Engineer: The surface this antibody Fv covers is a short helix and nearby loops on a YlxR domain-containing protein from Actinomycetaceae.

The target sequence: MMTKNPRMCVGCRQRAAREELVRLALTDAGVVVDKEQRLPGRGAWVHARPDCLARGMRTGQLAHAFRCAVVLPPHAVTEVISSLA

The starting binder: VH: EVQLQESGPSLVKPSQTLSLTCSVTGDSLAANYVSWIRKFPGNKLEYMGYINGRGKTFYHPSLKSRISITRDTSKNQHYLQLSSVTTEDTATYYCANLGEGYWGEGTLVTVSA VL: DIVLTQSPATLSVTPGDSVSLSCRASQSVYEFLHWYQQKSHESPRLLIKYVSVLDSGIPSRFSGSGSGTDFTLSINSVETEDFGMYFCQQSLNPTTTFGGGTKLEIK

Predicted structure:
Amino acid sequence: MMTKNPRMCVGCRQRAAREELVRLALTDAGVVVDKEQRLPGRGAWVHARPDCLARGMRTGQLAHAFRCAVVLPPHAVTEVISSLA
Amino acid sequence: EVQLQESGPSLVKPSQTLSLTCSVTGDSLAANYVSWIRKFPGNKLEYMGYINGRGKTFYHPSLKSRISITRDTSKNQHYLQLSSVTTEDTATYYCANLGEGYWGEGTLVTVSA
Amino acid sequence: DIVLTQSPATLSVTPGDSVSLSCRASQSVYEFLHWYQQKSHESPRLLIKYVSVLDSGIPSRFSGSGSGTDFTLSINSVETEDFGMYFCQQSLNPTTTFGGGTKLEIK
């Protein structure tokens, strides 16, 4: 069964179903985990794995997705990793 | 580009409250994330906590009973208060945006009777 | 807290030498490890983020490697401006921590 509207992980650059990815959204408070995938504005998608999140930060792909510099507070890392568990 | 500058008293007596101000200039969204870090004699760095653009804070658990981090968005200032200080709180205090690596110049605070 | 242990505590070298500084984490921090330089009477300066990415304006003689628990900062051909303290920092969890530092000093 084809998944609807796949997204690309900013870390590994592989496409996956949205249900397999975490959406990050840019807000006035910075980047947050968008658990319900409903927040407006630009989003970025990443696997709930530390290697994908670190690679997205390291390669600049997360900043590219938001078209601005990205500050990722430490609790957001933990939240991303645990969000699909 | 973000610039940060700490200000406040350089000498505080034991049991008093240490109060510092971080003045932030610049036009980056990252300026809304300010962390406080201190460096003890002997070059040990300790992360104290942060405040985000919506005023949500995180405090290191070892300090949570004594620390308050606040901000005034109209003045582009962030404030650190550390209550009930002892001589062990003598350190150079920094405000920083850790995500982009911008640090203030630091201010030495000595706690002495 | 995740403990970061840096070694050696002090490293004495002559300008032109190449050196490596070690940082070991008490548990995996994956690639959420960063390196700072701090010279006397200066604030810390970010050198390397996410293990291996040089921050803007950092000379290419600096490089970083490692993953998980074992990380290395390398300086190829130390210059006189490089002497000072070097700290690693992890950002995996909310209680971000710093290593105890390595002092790089002139022999």
């Amino acid at each position: 069964m084809m998944t609807k509207n796949p997204r690309m992980c900013v870390g590994c650059r592989q496409r996956a179903a949205r249900e397999e990815l975490v959406r990050l959204a840019l807000t006035d408070a910075g980047v947050v985990v968008d658990k319900e995938q409903r927040l407006p504005g630009r989003g970025a998608w990443v696997h709930a794995r530390p290697d994908c999140l670190a690679r997205g930060m390291r390669t600049g792909q997360l900043a590219h997705a938001f078209r601005c510099a990205v500050v990722l507070p430490p609790h957001a890392v933990t939240e991303v990793i645990s969000s699909l568990a | 580009e973000v610039q940060l500058q700490e200000s406040g008293p350089s000498l505080v007596k034991p049991s008093q409250t240490l109060s510092l101000t971080c003045s932030v200039t610049g036009d980056s969204l990252a300026a809304n994330y300010v962390s406080w870090i201190r460096k003890f004699p002997g070059n040990k760095l300790e992360y104290m906590g942060y405040i985000n653009g919506r005023g949500k804070t995180f405090y290191h658990p070892s300090l949570k009973s004594r620390i308050s981090i606040t901000r005034d968005t109209s003045k582009n200032q962030h404030y650190l208060q550390l209550s009930s200080v002892t001589t062990e709180d003598t350190a150079t205090y920094y405000c920083a945006n850790l995500g982009e690596g911008y640090w203030g110049e630091g201010t030495l605070v000595t706690v002495s009777a | 807290d995740i403990v970061l242990t840096q070694s050696p505590a002090t490293l004495s070298v002559t300008p032109g030498d190449s050196v490596s500084l070690s940082c070991r984490a008490s548990q995996s921090v994956y690639e959420f490890l960063h390196w700072y330089q701090q010279k006397s009477h200066e604030s810390p300066r970010l050198l390397i983020k996410y293990v291996s990415v040089l921050d803007s304006g950092i000379p290419s003689r600096f490089s970083g490697s490692g993953s998980g628990t074992d990380f290395t900062l390398s300086i190829n051909s130390v210059e006189t401006e490089d002497f000072g303290m070097y700290f690693c920092q992890q950002s995996l969890n909310p209680t971000t921590t710093f290593g105890g530092g390595t002092k790089l000093e002139i022999k």

Analyst: The light chain, LC, meets the helix from Pro50 to Arg58, while the heavy chain, HC, lies against Ala29 and the loop around Pro73 and His75. Binder residues carry HC or LC, the rest are the target's, and numbering is sequential along each chain. Every structure and effect on binding here is a computed judgment, not a measurement.

Engineer: In the first round, are LC F32W and LC Y50I predicted to harm or help the complex?

Analyst: They are predicted to help. LC Phe32 rests against Pro50, Leu53, Ala54 and Val77. Tryptophan also reaches Leu72 and hydrogen-bonds to the Pro50 backbone, which phenylalanine's ring cannot do. LC Ile50 keeps the tyrosine's contact with Met57 but loses Arg58. This round cannot divide the credit, and both replacements enter the parent sequence, the best design so far.

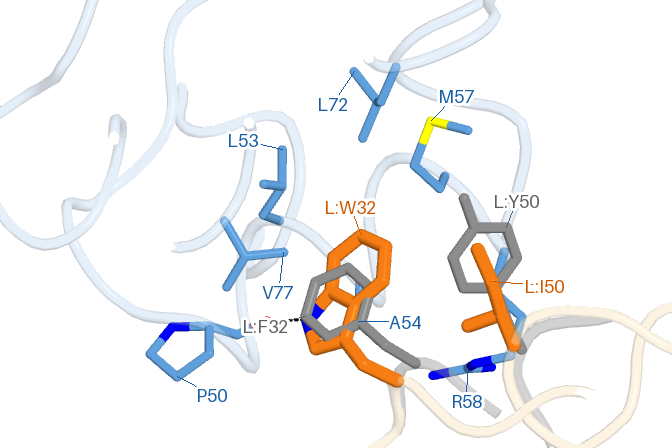
LC F32W and LC Y50I near Pro50, Leu53, Met57 and Leu72, with old side chains gray, new ones orange and target residues blue. These views use one predicted model apiece and draw its polar contacts as dashes; the discussion ignores those that don't recur across predictions.

Engineer: True or false: with LC Y30L and LC L92I, predicted binding falls below the parent's.

Analyst: True, far below. LC Tyr30 and LC Leu92 both lie against Pro50, and the variant has no reliable pose. Losing a flat ring against proline may hurt, but so may isoleucine's different branching. Neither replacement stays.

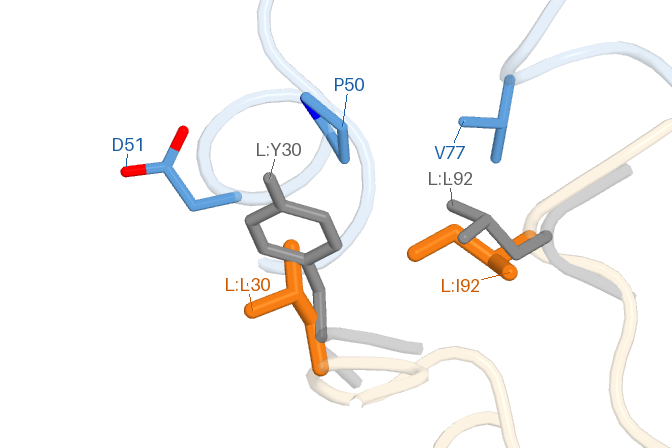
LC Y30L and LC L92I beside Pro50, Asp51 and Val77.

Engineer: Is it correct that HC Y33Q with HC Y50T outperforms the parent in the predictions?

Analyst: Incorrect; it underperforms badly. HC Tyr33 covers Pro73 and Pro74, while HC Tyr50 touches Pro74 and hydrogen-bonds to His75. In the variant the binder shifts, with glutamine against His75 and threonine making no lasting contact. The proline-rich loop probably needs aromatic cover, so the parent stands.

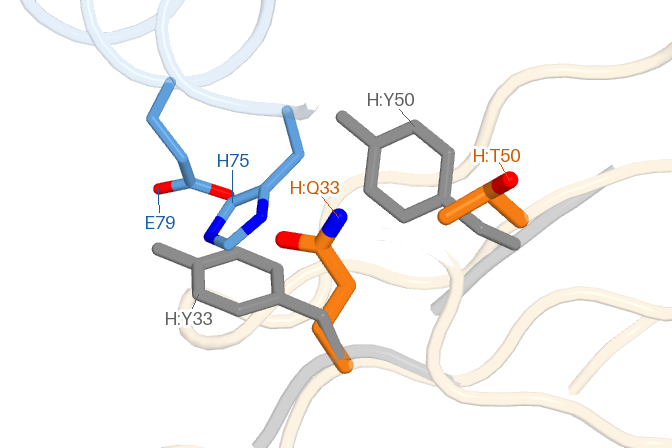
HC Y33Q and HC Y50T near His75 and Glu79, with the old binder laid onto the new pose.

Engineer: Would HC G99Q leave predicted binding unaffected?

Analyst: No, it would rise. HC Gly99, in CDR-H3, only grazes Val71. Glutamine lies against Val71 and Pro74, plausibly filling space that glycine leaves empty. It joins the parent sequence.

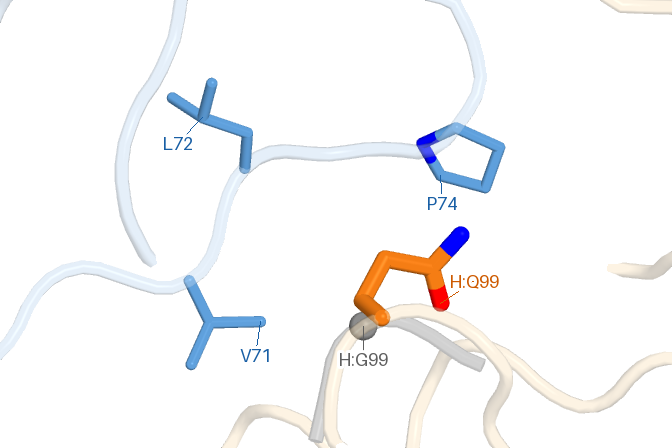
HC G99Q beside Val71, Leu72 and Pro74.

Engineer: Is LC I50Y, which restores the tyrosine, harmful or helpful?

Analyst: Helpful, by prediction, and it is carried forward. In the current parent, isoleucine touches Met57 and Arg58, as does tyrosine, but a broad ring may suit those long side chains better. LC Tyr30 also gains contact with Asp51, and LC Glu31 with Arg58. This suggests that LC Trp32 drove the first round's gain.

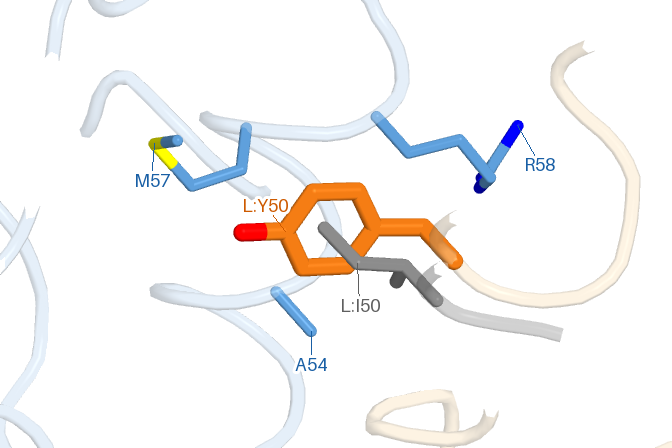
LC I50Y beside Ala54, Met57 and Arg58.

Engineer: True or false: HC E100D is expected to bind less well than the parent.

Analyst: True, it is expected to bind less well. HC Glu100 leans on Val71, which aspartate scarcely reaches, and HC Gln99 loses Pro74. The charge is unchanged, so length probably matters. Glutamate stays.

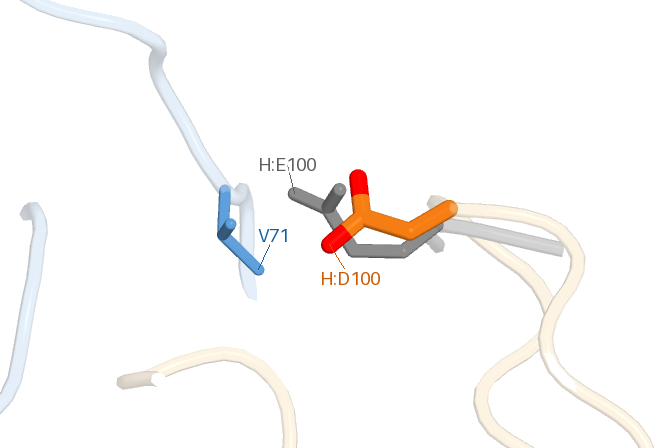
HC E100D beside Val71.

Engineer: Is it correct that LC Y30F outperforms the parent?

Analyst: Incorrect; predicted performance is on par. Phenylalanine sits against Pro50 and Asp51 just as tyrosine does, so the hydroxyl seems dispensable. With no gain, the parent keeps tyrosine.

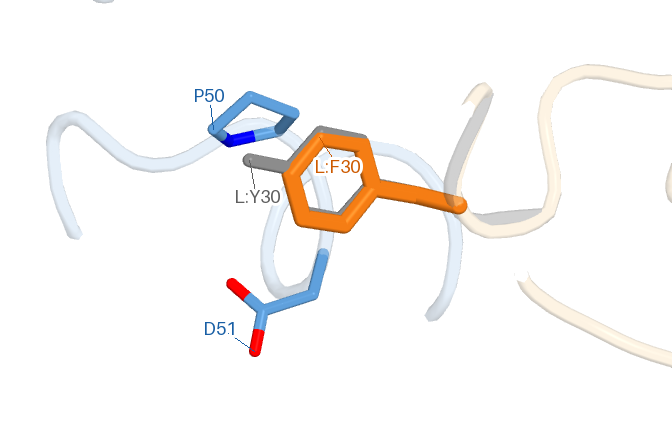
LC Y30F beside Pro50 and Asp51.

Engineer: Would LC Y50N with LC L92S leave binding unaffected?

Analyst: No, predicted binding would drop sharply. The binder takes a different pose, where asparagine hydrogen-bonds to the Leu72 backbone instead of covering Met57 and Arg58. Serine merely brushes Pro50 and Val77. Both small polar residues give up nonpolar surface, a likely cost, and neither is kept.

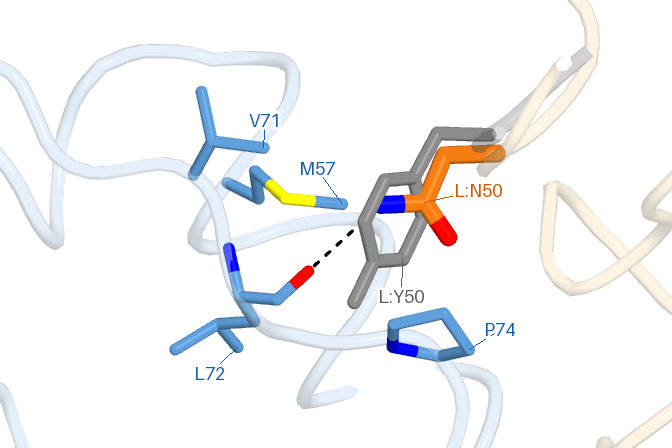
LC Y50N near Met57, Val71 and Leu72, with the old binder laid onto the new pose.

Engineer: Are HC N32L and LC Y50G harmful or helpful together?

Analyst: Very harmful in the prediction. HC Asn32 hydrogen-bonds to the Ala29 backbone, whereas leucine can only rest against that residue. Glycine leaves Met57 and Arg58 without the ring, and LC Trp32 loses Leu72. Either replacement could be responsible, and both are dropped.

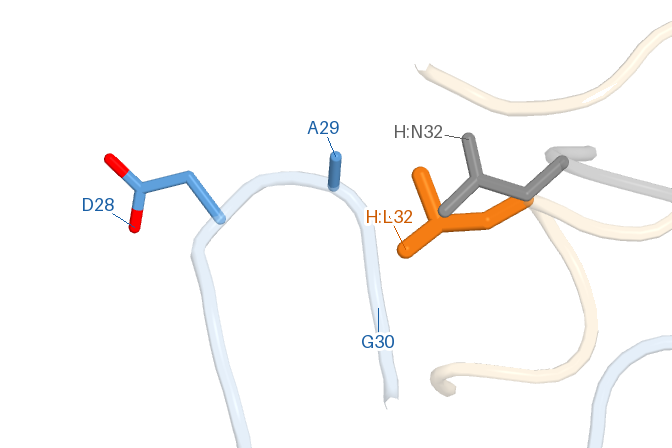
HC N32L beside Asp28, Ala29 and Gly30.

Engineer: True or false: with LC Y30R, the binder no longer binds as well as the parent.

Analyst: True, it is predicted to bind far less well. The ring against Pro50 and Asp51 is gone, and no dependable pose emerges, although arginine could in principle pair with aspartate. Since phenylalanine is tolerated, this spot seems to want a ring more than a charge. Tyrosine stays.

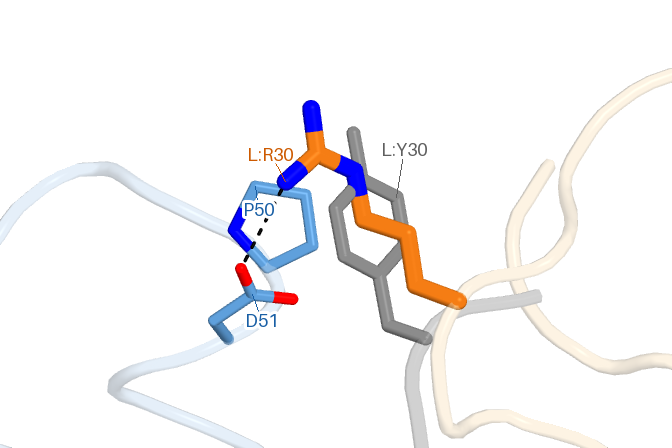
LC Y30R beside Pro50 and Asp51.

Engineer: Is it correct that HC Y33V with LC W32I outperforms the parent?

Analyst: Incorrect; it is predicted to do far worse, with no trustworthy pose. Valine replaces the ring over Pro73 and Pro74, and isoleucine can neither match tryptophan's bulk nor donate its hydrogen bond to Pro50. Their separate costs are unknown, and the parent is unchanged.

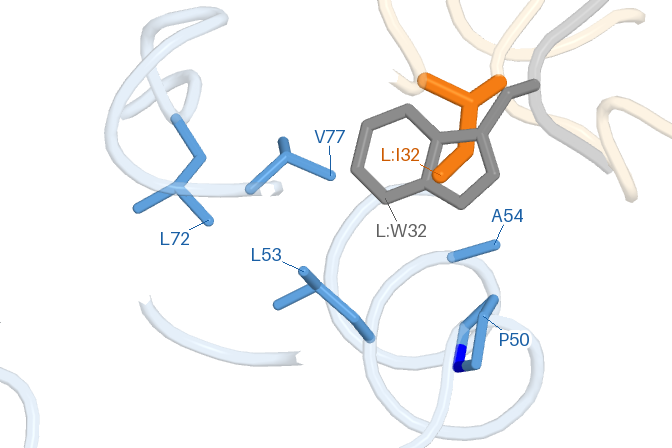
LC W32I among Pro50, Leu53, Ala54, Leu72 and Val77.

Engineer: Would LC Y30L with LC Y50R leave binding unaffected?

Analyst: No, computed binding would fall steeply, and the binder's placement is uncertain. The rings over Pro50 and Met57 both disappear, and the new arginine might repel Arg58. The pairing prevents assigning blame, and both tyrosines stay.

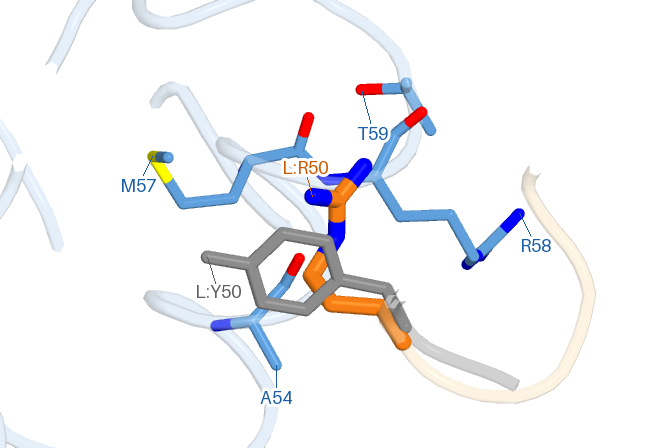
LC Y50R near Met57 and Arg58, with the variant laid onto the earlier design's pose.

Engineer: Are LC E31W and LC S52D harmful or helpful?

Analyst: They are predicted to be strongly harmful. Tryptophan still touches Arg58 but loses LC Glu31's salt bridge to it. Aspartate forms one instead, where serine hardly made contact. HC Gln99 trades Pro74 for backbone hydrogen bonds, and HC Glu100 loses Val71. The relocated salt bridge apparently cannot offset these changes, so the parent stands.

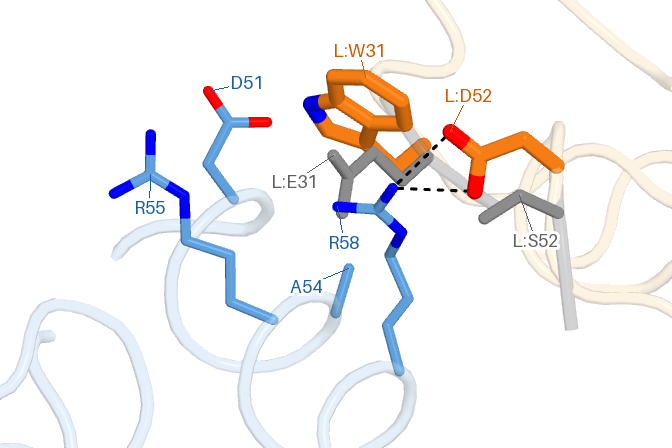
LC E31W and LC S52D near Asp51, Arg55 and Arg58.

Engineer: True or false: HC Y50H is predicted to bind less well than the parent.

Analyst: True, much less well. HC Tyr50 contacts Pro74 and hydrogen-bonds to His75, while the variant yields no convincing pose. Histidine is aromatic too, but perhaps too short and polar for that role. It is not kept.

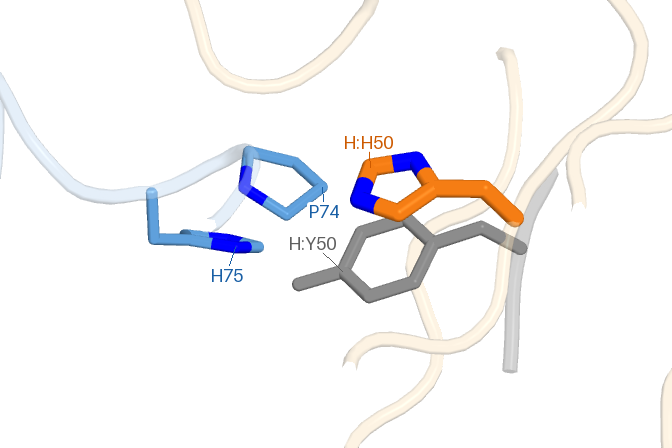
HC Y50H near Pro74 and His75, with the variant laid onto the earlier design's pose.

Engineer: Is it correct that HC Y33L outperforms the parent?

Analyst: Incorrect; it is predicted to underperform. Leucine keeps Pro74 but loses Pro73, and HC Gln99 exchanges Pro74 for a hydrogen bond to the Leu72 backbone. Spanning the prolines seems to take a broad ring, so tyrosine stays.

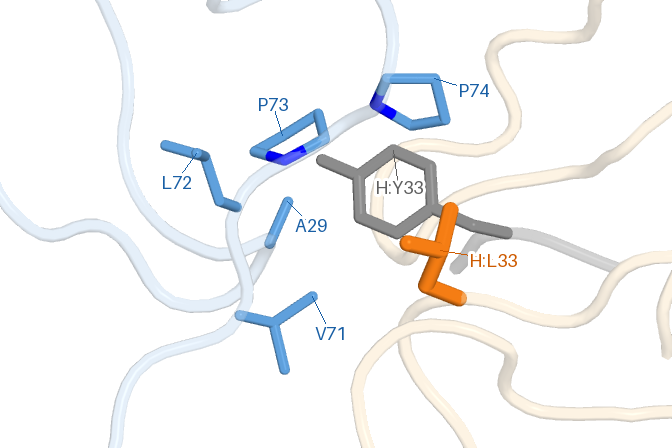
HC Y33L near Val71, Leu72, Pro73 and Pro74.

Engineer: Which design comes out best overall?

Analyst: The one carrying LC F32W and HC G99Q. It is predicted to bind far better than the start, with moderate confidence in the interface.

Its sequence: VH: EVQLQESGPSLVKPSQTLSLTCSVTGDSLAANYVSWIRKFPGNKLEYMGYINGRGKTFYHPSLKSRISITRDTSKNQHYLQLSSVTTEDTATYYCANLQEGYWGEGTLVTVSA VL: DIVLTQSPATLSVTPGDSVSLSCRASQSVYEWLHWYQQKSHESPRLLIKYVSVLDSGIPSRFSGSGSGTDFTLSINSVETEDFGMYFCQQSLNPTTTFGGGTKLEIK

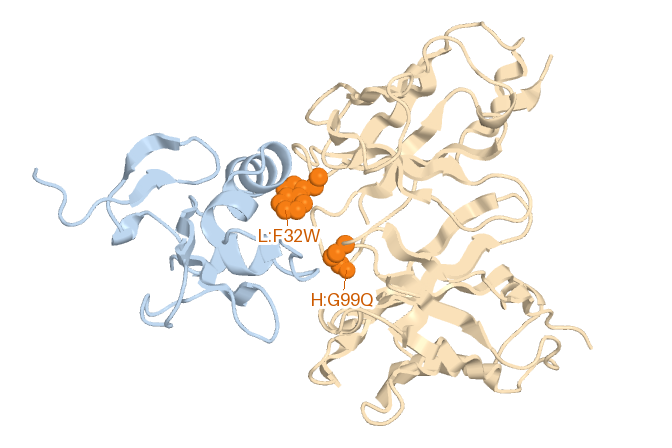
The whole final complex, target pale blue and binder pale orange, with side chains that differ from the start as orange spheres.

Engineer: What does this target want from a binder?

Analyst: On the helix, the predictions favor LC Trp32 against Leu53 and the Pro50 backbone, tyrosine or phenylalanine at LC 30 over Pro50, and LC Tyr50 across Met57 and Arg58. On the loop from Val71 to His75, they favor HC Tyr33 and HC Tyr50, with the reach of HC Gln99 and HC Glu100. Keeping LC Glu31's salt bridge, HC Asn32's hydrogen bond and LC Leu92 looks prudent, though these change only in paired replacements. The predictions argue against shortening HC Glu100 and against trading the interface rings for smaller or charged side chains.